User: The target is a carboxymuconolactone decarboxylase-like domain-containing protein, possibly just one domain of it.

Target sequence: MATFFNETLGFCPNSVLTMQHRPAIAIAFIKLNKAVMTNHGRVTSALKRLIGYVSSSKAGCLYCQAHTILAAERYGAASEQLKHICEYSTHSAFNDAERAALDFAVAASTVPNSVNSSIIENLHKHWDDGEIVEILGVISLFGYLNRWNDSMGTSIEQGAINAAEKHLAKTGWSCGKHVSTTKHTS

Starting binder: GVTEEQFEDLELIMEFIISEQLGNDSDPDYEKKFDARFKEYRKLLLAYLAEHGDEVAAEMNRQ

Folding the sequences together gives this model.
């Protein structure tokens, strides 16, 4: 499975390479990812990646921060949103519906969980039940990935490093432990 | 060879790869670009399975 995709097509995300040692886990993840990350309406593909970024930033996963900011750019998030993602609560690049989703992502990704009635009430002002399920689906998917990649020290692919250096420099982002795990150094 | 279910799972992985490569799924040409890549990659997959199908099937049956 992974041999064809990795060697012939130049696939695979490093997280999926680890999962493929149990193919049922890898396939189930890909099915879940497709169901969660497909654009169905107002929770756009770009917004889903911004939600994934904010969730990953709150969880402290440097790997997922790099990959979600790359994906947000790739899926067409506005450059002003990428530049000002840390100021989403006040910056005019974000609207109130987006702020409600991102506030929910921060609270849901906090340990212990800090979702409260005010956050839920604000979410319902802007999003219907199906859209809230989409938003929570993204948060929960990145909870899985944050735990996976941070526990494994998954190496960050160069494209994600480049995007993180471009967009996240002001946050102090670094690869941290997500560098090559080989014993050799330069 | 691989089973029908295993082949469908391989096609699912190809769809995942293509969606990650293309990104912008709001592009009016997205479906056309997706279909073109899927046809190309499916051709490569079928050729690989003709030579390595038993190995792939065994690999996919691991736990």
């Amino acid at each position: 499975m992974a041999t064809f995709f990795n060697e012939t097509l130049g696939f695979c995300p490093n997280s999926v390479l680890t999962m493929q040692h149990r193919p049922a886990i890898a396939i189930a993840f890909i099915k879940l990812n497709k169901a969660v990350m497909t654009n169905h309406g107002r929770v756009t593909s770009a917004l889903k990646r911004l939600i994934g970024y904010v969730s990953s930033s709150k969880a402290g996963c440097l790997y997922c921060q790099a990959h979600t900011i790359l994906a947000a750019e790739r899926y067409g998030a506005a450059s002003e949103q990428l530049k000002h993602i840390c100021e989403y609560s006040t910056h005019s690049a974000f609207n109130d519906a987006e702020r409600a989703a991102l506030d929910f992502a921060v609270a849901a990704s906090t340990v212990p969980n800090s979702v409260n009635s005010s956050i839920i009430e604000n979410l319902h002002k802007h999003w219907d039940d199906g859209e809230i399920v989409e938003i929570l689906g993204v948060i929960s998917l990145f909870g899985y990935l944050n735990r996976w990649n941070d526990s494994m020290g998954t190496s960050i692919e160069q494209g994600a490093i480049n995007a993180a250096e471009k967009h996240l420099a002001k946050t102090g982002w670094s690869c941290g432990k997500h560098v090559s795990t080989t014993k050799h150094t330069s | 060879g691989v089973t029908e279910e295993q082949f469908e799972d391989l096609e699912l992985i190809m769809e995942f790869i293509i969606s990650e490569q293309l990104g912008n799924d709001s592009d009016p040409d997205y479906e056309k670009k997706f279909d073109a890549r899927f046809k190309e990659y499916r051709k490569l997959l079928l050729a690989y399975l003709a030579e390595h199908g038993d190995e792939v099937a065994a690999e996919m049956n691991r736990q």

Expert: All structures and binding changes here are computed predictions, not measurements.

User: Is the binder improved by the swaps Leu12Phe + Ile13Ser + Glu59Ala?

Expert: It appears not; predicted binding worsens. No reliable pose emerges, so the new contacts are unknown. Binder Leu12 originally meets target Ile30 and Lys31, and Glu59 hydrogen-bonds to target Met1's backbone. Ile13 lies against target Met1, Phe5, Ile27 and Ile30, a greasy patch that plausibly suits serine poorly.

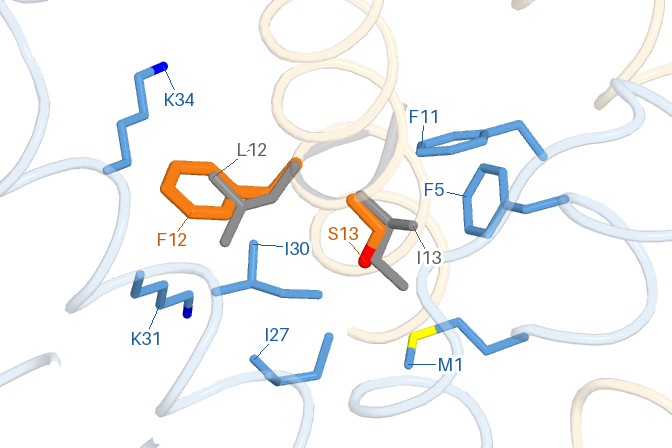
Ile13Ser and Leu12Phe near target Phe5, Ile30 and Lys31, with old side chains gray, new ones orange and target residues blue. These views use one predicted model apiece and draw its polar contacts as dashes; the text follows the consensus of the predictions, so the two can differ.

User: Is Ile13Val + Glu31Lys + Gln63His a poorer binder than the starting design?

Expert: No, it is predicted to be better, and becomes the working design. In the binder's first helix, the smaller Val13 keeps target Phe5 and Ile30 but releases Met1 and Ile27. Terminal His63 gains a backbone hydrogen bond to target Arg22, while binder position 31 has no lasting contact either way. No single swap can be credited.

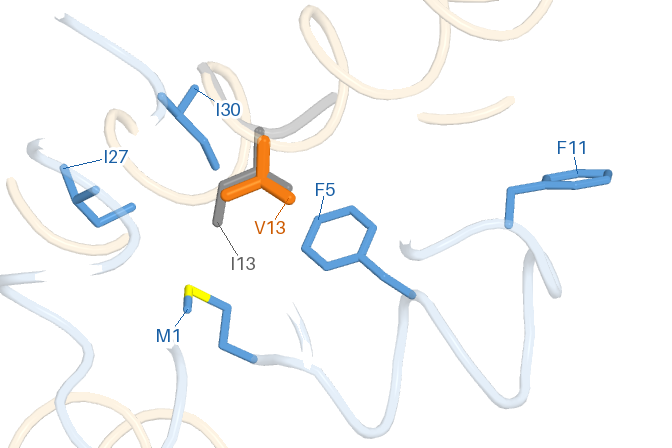
Ile13Val beside target Phe5, Ile27 and Ile30.

User: True or false: with Met14Ile + Ser26Asn + Glu59Phe, the binder no longer matches the working design.

Expert: False; predicted binding is about equal, so the swaps are left behind. Binder position 14 loosens its hold on target Phe5, and Asn26 only brushes target Tyr75. Phe59 trades a hydrogen bond for contact with target Met1, Gln20 and Pro23, so gains and losses may cancel.

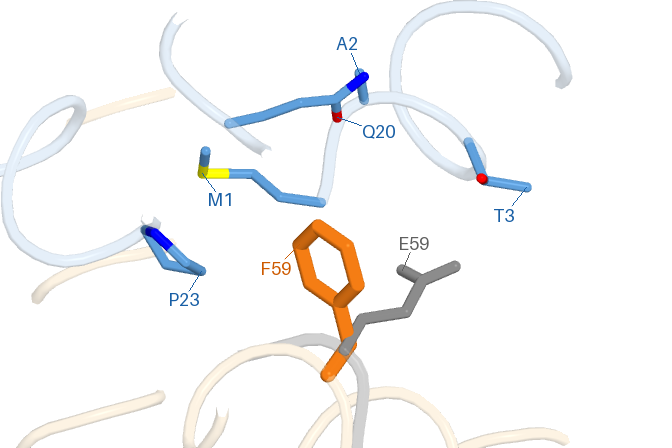
Glu59Phe near target Met1, Gln20 and Pro23.

User: Does Glu15Arg + Tyr48Trp + His63Ser improve the binder?

Expert: It appears not; modelled binding weakens. Binder Glu15 forms a salt bridge with target Lys34, which the positively charged arginine cannot replace, making it a likely cause. Trp48 adds target Thr3 to its contact with Phe4, and Ser63 keeps the backbone bond to target Arg22.

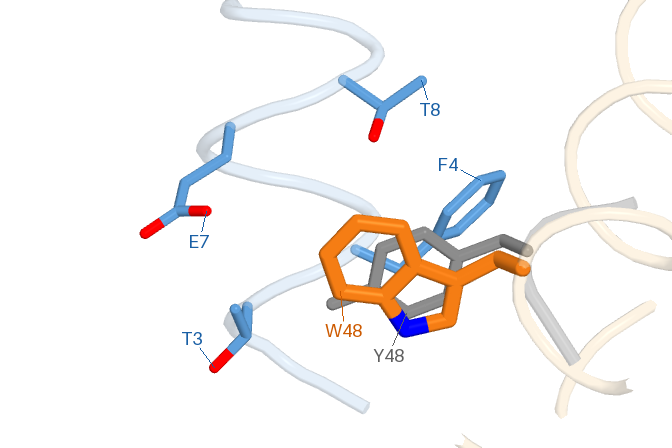
Tyr48Trp beside target Thr3 and Phe4.

User: Is Asp9Met + Tyr48Ala + Arg62Met a poorer binder than the working design?

Expert: No, it is predicted to be equivalent, and the working design stays. Met9 spreads beyond target Ile27 to Met1, Gln20, Pro23 and Ala26. Ala48 still touches target Phe4, and position 62 exchanges target Pro23 for a backbone bond to His21. However, binder Val13 and Phe16 lose target Ile30, perhaps offsetting the gains.

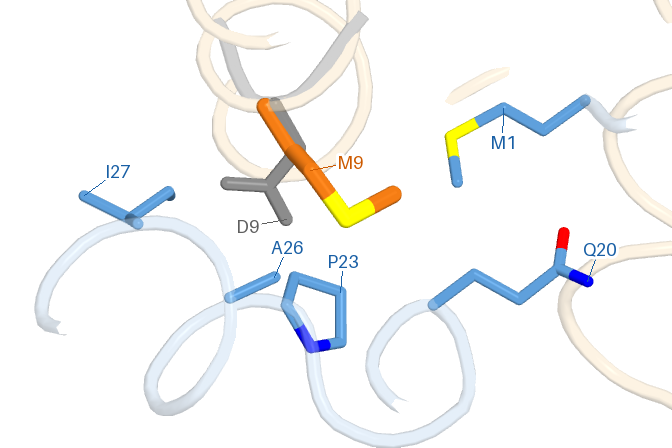
Asp9Met near target Pro23 and Ile27, with the old binder overlaid on the new pose.

User: True or false: Val13Leu + Gly23Val + Asp25Trp falls short of the working design.

Expert: True, it is expected to bind less well. Leu13 adds target Met1, and Val23 only grazes target Arg74. Trp25 lies against target Arg74 and Tyr75, hydrogen-bonding to the latter, but gives up aspartate's bond to Ser45. Backbone bonds from binder Ser19 and Asn24 also vanish, suggesting that bulk disturbs the binder's loop.

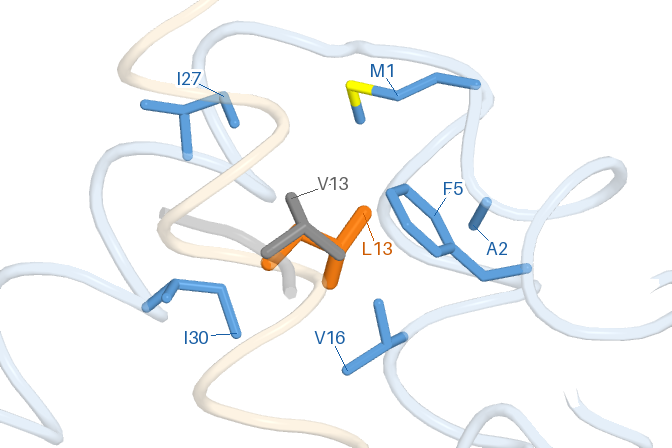
Val13Leu among target Met1, Phe5 and Ile30.

User: Is the binder improved by Asp25Glu + Leu45Tyr?

Expert: It appears not; computed binding drops. Glu25 retains the contacts with target Ser45 and Tyr75, and Tyr45, in the binder's second helix, still meets target Phe4. Neighboring binder Leu44 loses Phe4, possibly crowded out by the larger ring.

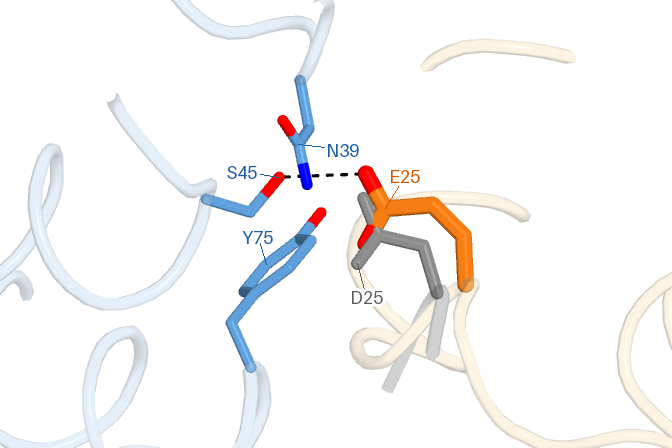
Asp25Glu near target Ser45 and Tyr75.

User: Is Leu44Ala + Leu45Asn + Tyr48Trp a poorer binder than the working design?

Expert: Yes, poorer by prediction. All three original side chains rest against target Phe4. Ala44 loses it, Asn45 keeps it while hydrogen-bonding to target Thr8, and Trp48 extends to target Glu7 and Thr8. The added contacts may not repay the loss of two leucines around an aromatic ring.

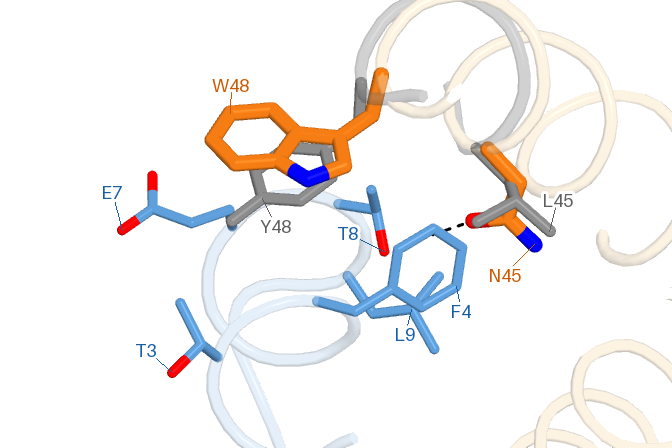
Tyr48Trp and Leu45Asn around target Phe4, Glu7 and Thr8.

User: True or false: with Met14Ile + Leu22Trp + Met60Phe, the binder no longer binds as well.

Expert: False; it is predicted to bind better, and becomes the working design. Phe60 keeps target Met1 and adds Pro23, whose ring is a good partner for aromatics. Trp22 just reaches target Arg74, Ile14 eases away from target Phe5, and binder Phe16 gains target Phe29. Broader nonpolar contact may outweigh the backbone bonds lost at binder Asn24 and His63.

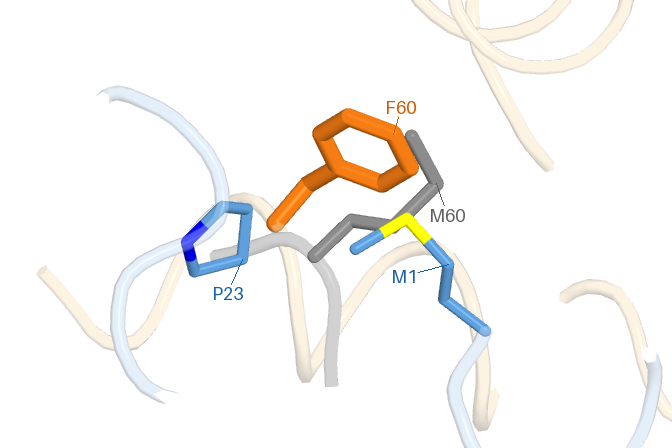
Met60Phe beside target Met1 and Pro23.

User: Does Leu10Gln + Glu20Ser improve the binder?

Expert: It appears not; predicted binding declines. Ser20 preserves both the contact with target Pro13 and the backbone bond to Arg74. The polar Gln10 keeps target Met1 but loses Phe5, and binder Asp9's salt bridge with target Lys31 disappears; either could contribute.

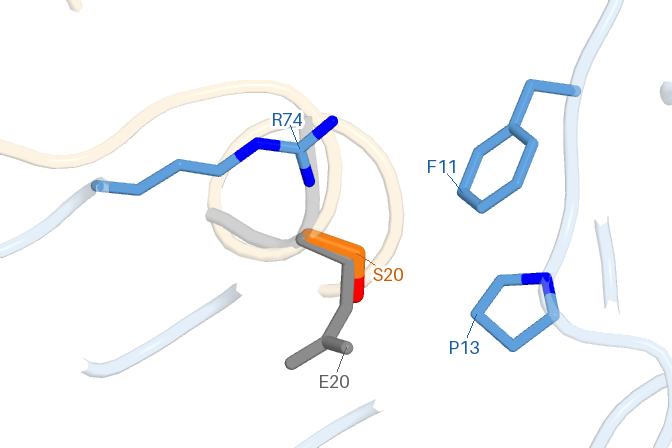
Glu20Ser near target Pro13 and Arg74.

User: Is Asp9Pro + Leu45Val a poorer binder than the working design?

Expert: Yes, far poorer in the model. Pro9 still touches target Ile27 but cannot form the Lys31 salt bridge, and proline tends to distort helices. Val45 keeps target Phe4, yet binder Val13, Leu44 and Phe60 lose target Ile30, Phe4 and Pro23 respectively, suggesting that both helices sit less snugly.

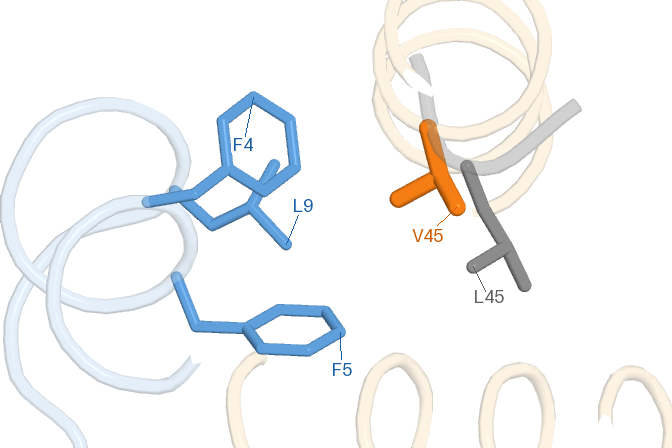
Leu45Val near target Phe4, Phe5 and Leu9.

User: True or false: Ser26Asn + Tyr41Phe leaves the binder weaker than the working design.

Expert: False; modelled binding improves, and both swaps join the working design. Where serine only skims target Tyr75, Asn26 hydrogen-bonds to its backbone, and binder Gly23 gains a backbone bond to target Arg74. Phe41 keeps target Leu9 while shedding a hydroxyl, which may suit that nonpolar neighbor. The gain comes despite losing the salt bridge to target Lys31.

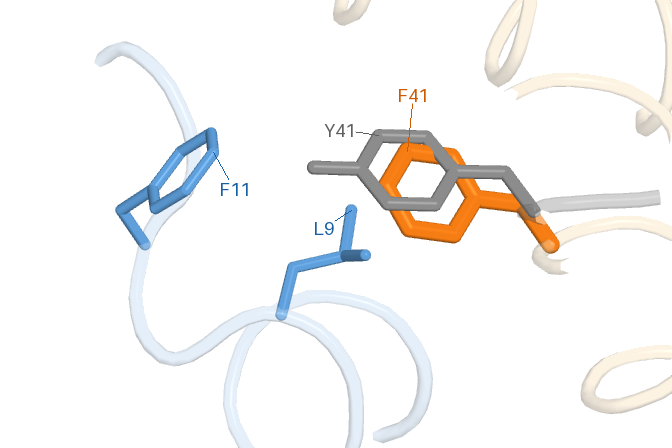
Tyr41Phe beside target Leu9 and Phe11.

User: Is the binder improved by Asp9Tyr + Glu20Trp + His63Gln?

Expert: It appears not; predicted binding worsens sharply. Tyr9 keeps target Ile27, adds Gln20, Pro23 and Ala26, and bonds to Val16's backbone. Trp20 adds target His67 and Ala71. Gln63, however, loses histidine's hydrogen bond and close contact with target Arg22. That loss may matter, as may strain from accommodating two large rings.

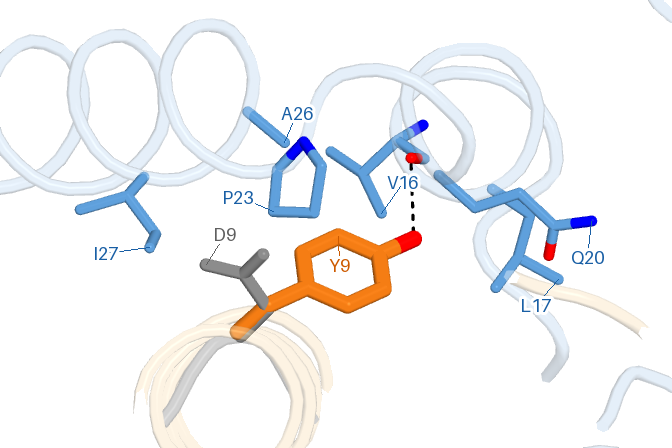
Asp9Tyr near target Val16, Pro23 and Ile27, with the old binder overlaid on the new pose.

User: Is Asp9Thr + Leu45Met + His63Ser a poorer binder than the working design?

Expert: Yes, it is expected to be much poorer. Thr9 and Met45 keep target Ile27 and Phe4 respectively, while Ser63 leaves target Arg22 for Pro23. Losing Arg22 again accompanies a steep fall, though these contacts alone hardly explain its size.

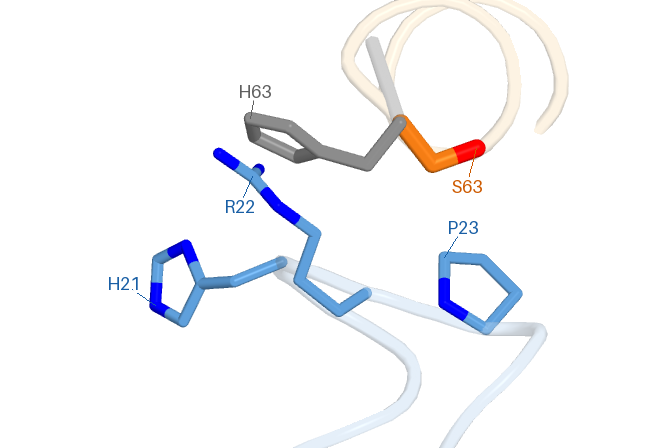
His63Ser near target Arg22 and Pro23.

User: True or false: with Asp35Lys + Glu59Phe, the binder no longer binds as well.

Expert: False; computed binding is about the same, and neither swap is kept. Binder position 35 has no lasting target contact with either charge. Phe59 exchanges the hydrogen bond and contact with target Met1 for His21 and Pro23, apparently another even trade.

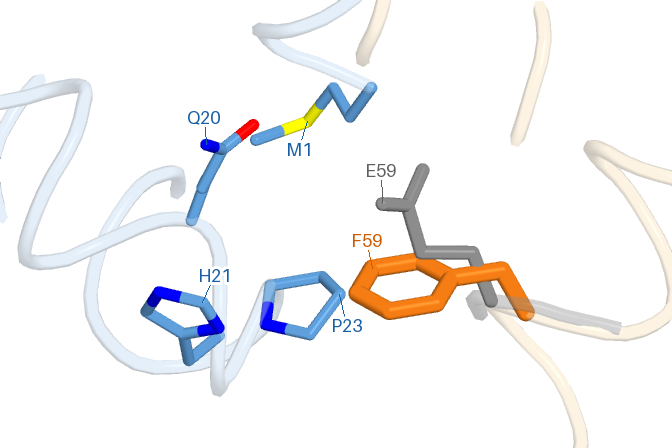
Glu59Phe near target Met1, His21 and Pro23.

User: Does Leu10Tyr + Glu20Asp + Asn26Tyr improve the binder?

Expert: It appears not; predicted binding falls steeply. Tyr10 bonds to target Met1's backbone and adds Phe4 and Phe5, while Asp20 keeps its bond to target Arg74 and adds Pro13. Tyr26 leans on target Tyr75 and Gly76 without asparagine's hydrogen bond, and binder Gly23 loses its bond to Arg74. A loosened loop is one plausible cause, and binder Phe60 also loses target Pro23.

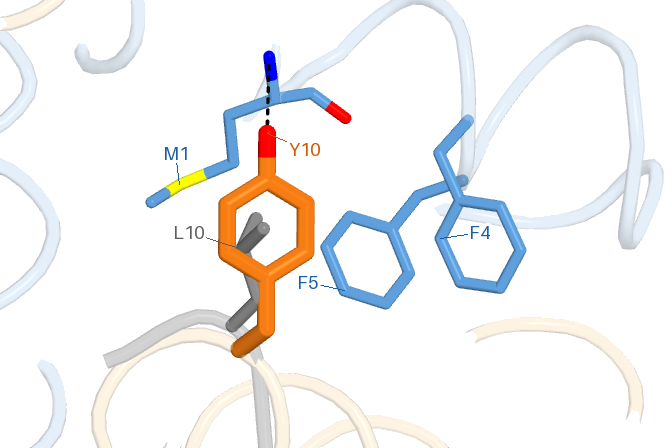
Leu10Tyr beside target Met1, Phe4 and Phe5.

User: Is Leu12Glu + Trp22Tyr + Leu44Met a poorer binder than the working design?

Expert: Yes, poorer by prediction. Glu12 trades contact with target Lys31 for a salt bridge to Lys34, and Met44 adds target Leu9 to Phe4 and Thr8. Trp22 now rests against target Phe11, which the smaller tyrosine scarcely reaches, so lost nonpolar contact may be the cost.

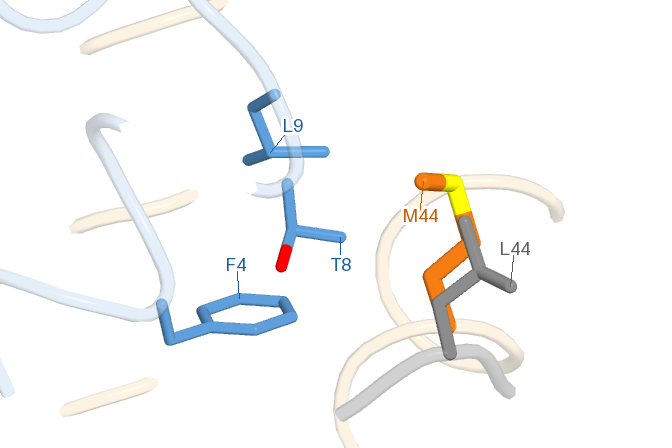
Leu44Met near target Phe4, Thr8 and Leu9.

User: Which design is best overall?

Expert: The working design carrying Ile13Val + Met14Ile + Leu22Trp + Ser26Asn + Glu31Lys + Tyr41Phe + Met60Phe + Gln63His. It is predicted to bind far better than the start, with a confidently modelled interface.

Final binder: GVTEEQFEDLELVIEFIISEQWGNDNDPDYKKKFDARFKEFRKLLLAYLAEHGDEVAAEFNRH

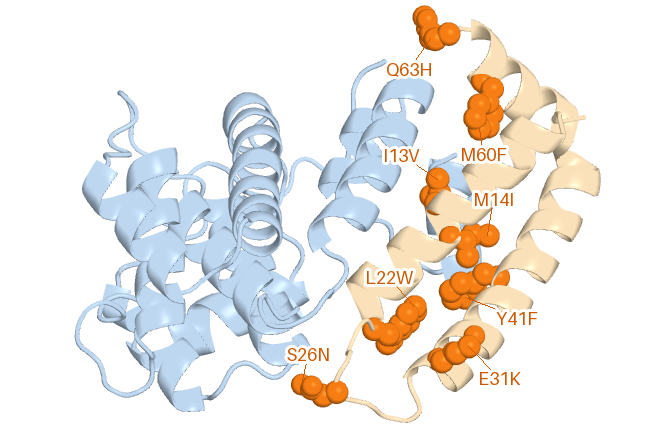
The final complex, with the target pale blue, the binder pale orange and side chains changed from the start as orange spheres.

User: What does this target want from a binder?

Expert: The predictions favor nonpolar cover for its hydrophobic surface, though swaps come in groups, so each preference is an inference. Binder Val13, Phe16 and Ile17 together cover target Phe5, Phe11, Phe29 and Ile30, while Leu44, Leu45 and Tyr48 surround target Phe4. Aromatics suit binder positions 22, 41 and 60, facing target Phe11, Leu9 and Pro23 respectively.

Around the edges, the predictions favor specific polar partners: binder Glu15 for target Lys34, Asp25 for target Ser45, Asn26 for target Tyr75's backbone and His63 for target Arg22.

They disfavor proline in the first helix, a positive charge at binder position 15, bulky residues in the loop at 23, 25 and 26, and replacing binder Leu10, Leu45 or His63. Extra contacts often accompany weaker predicted binding, so preserving these anchors appears to matter more than adding bulk.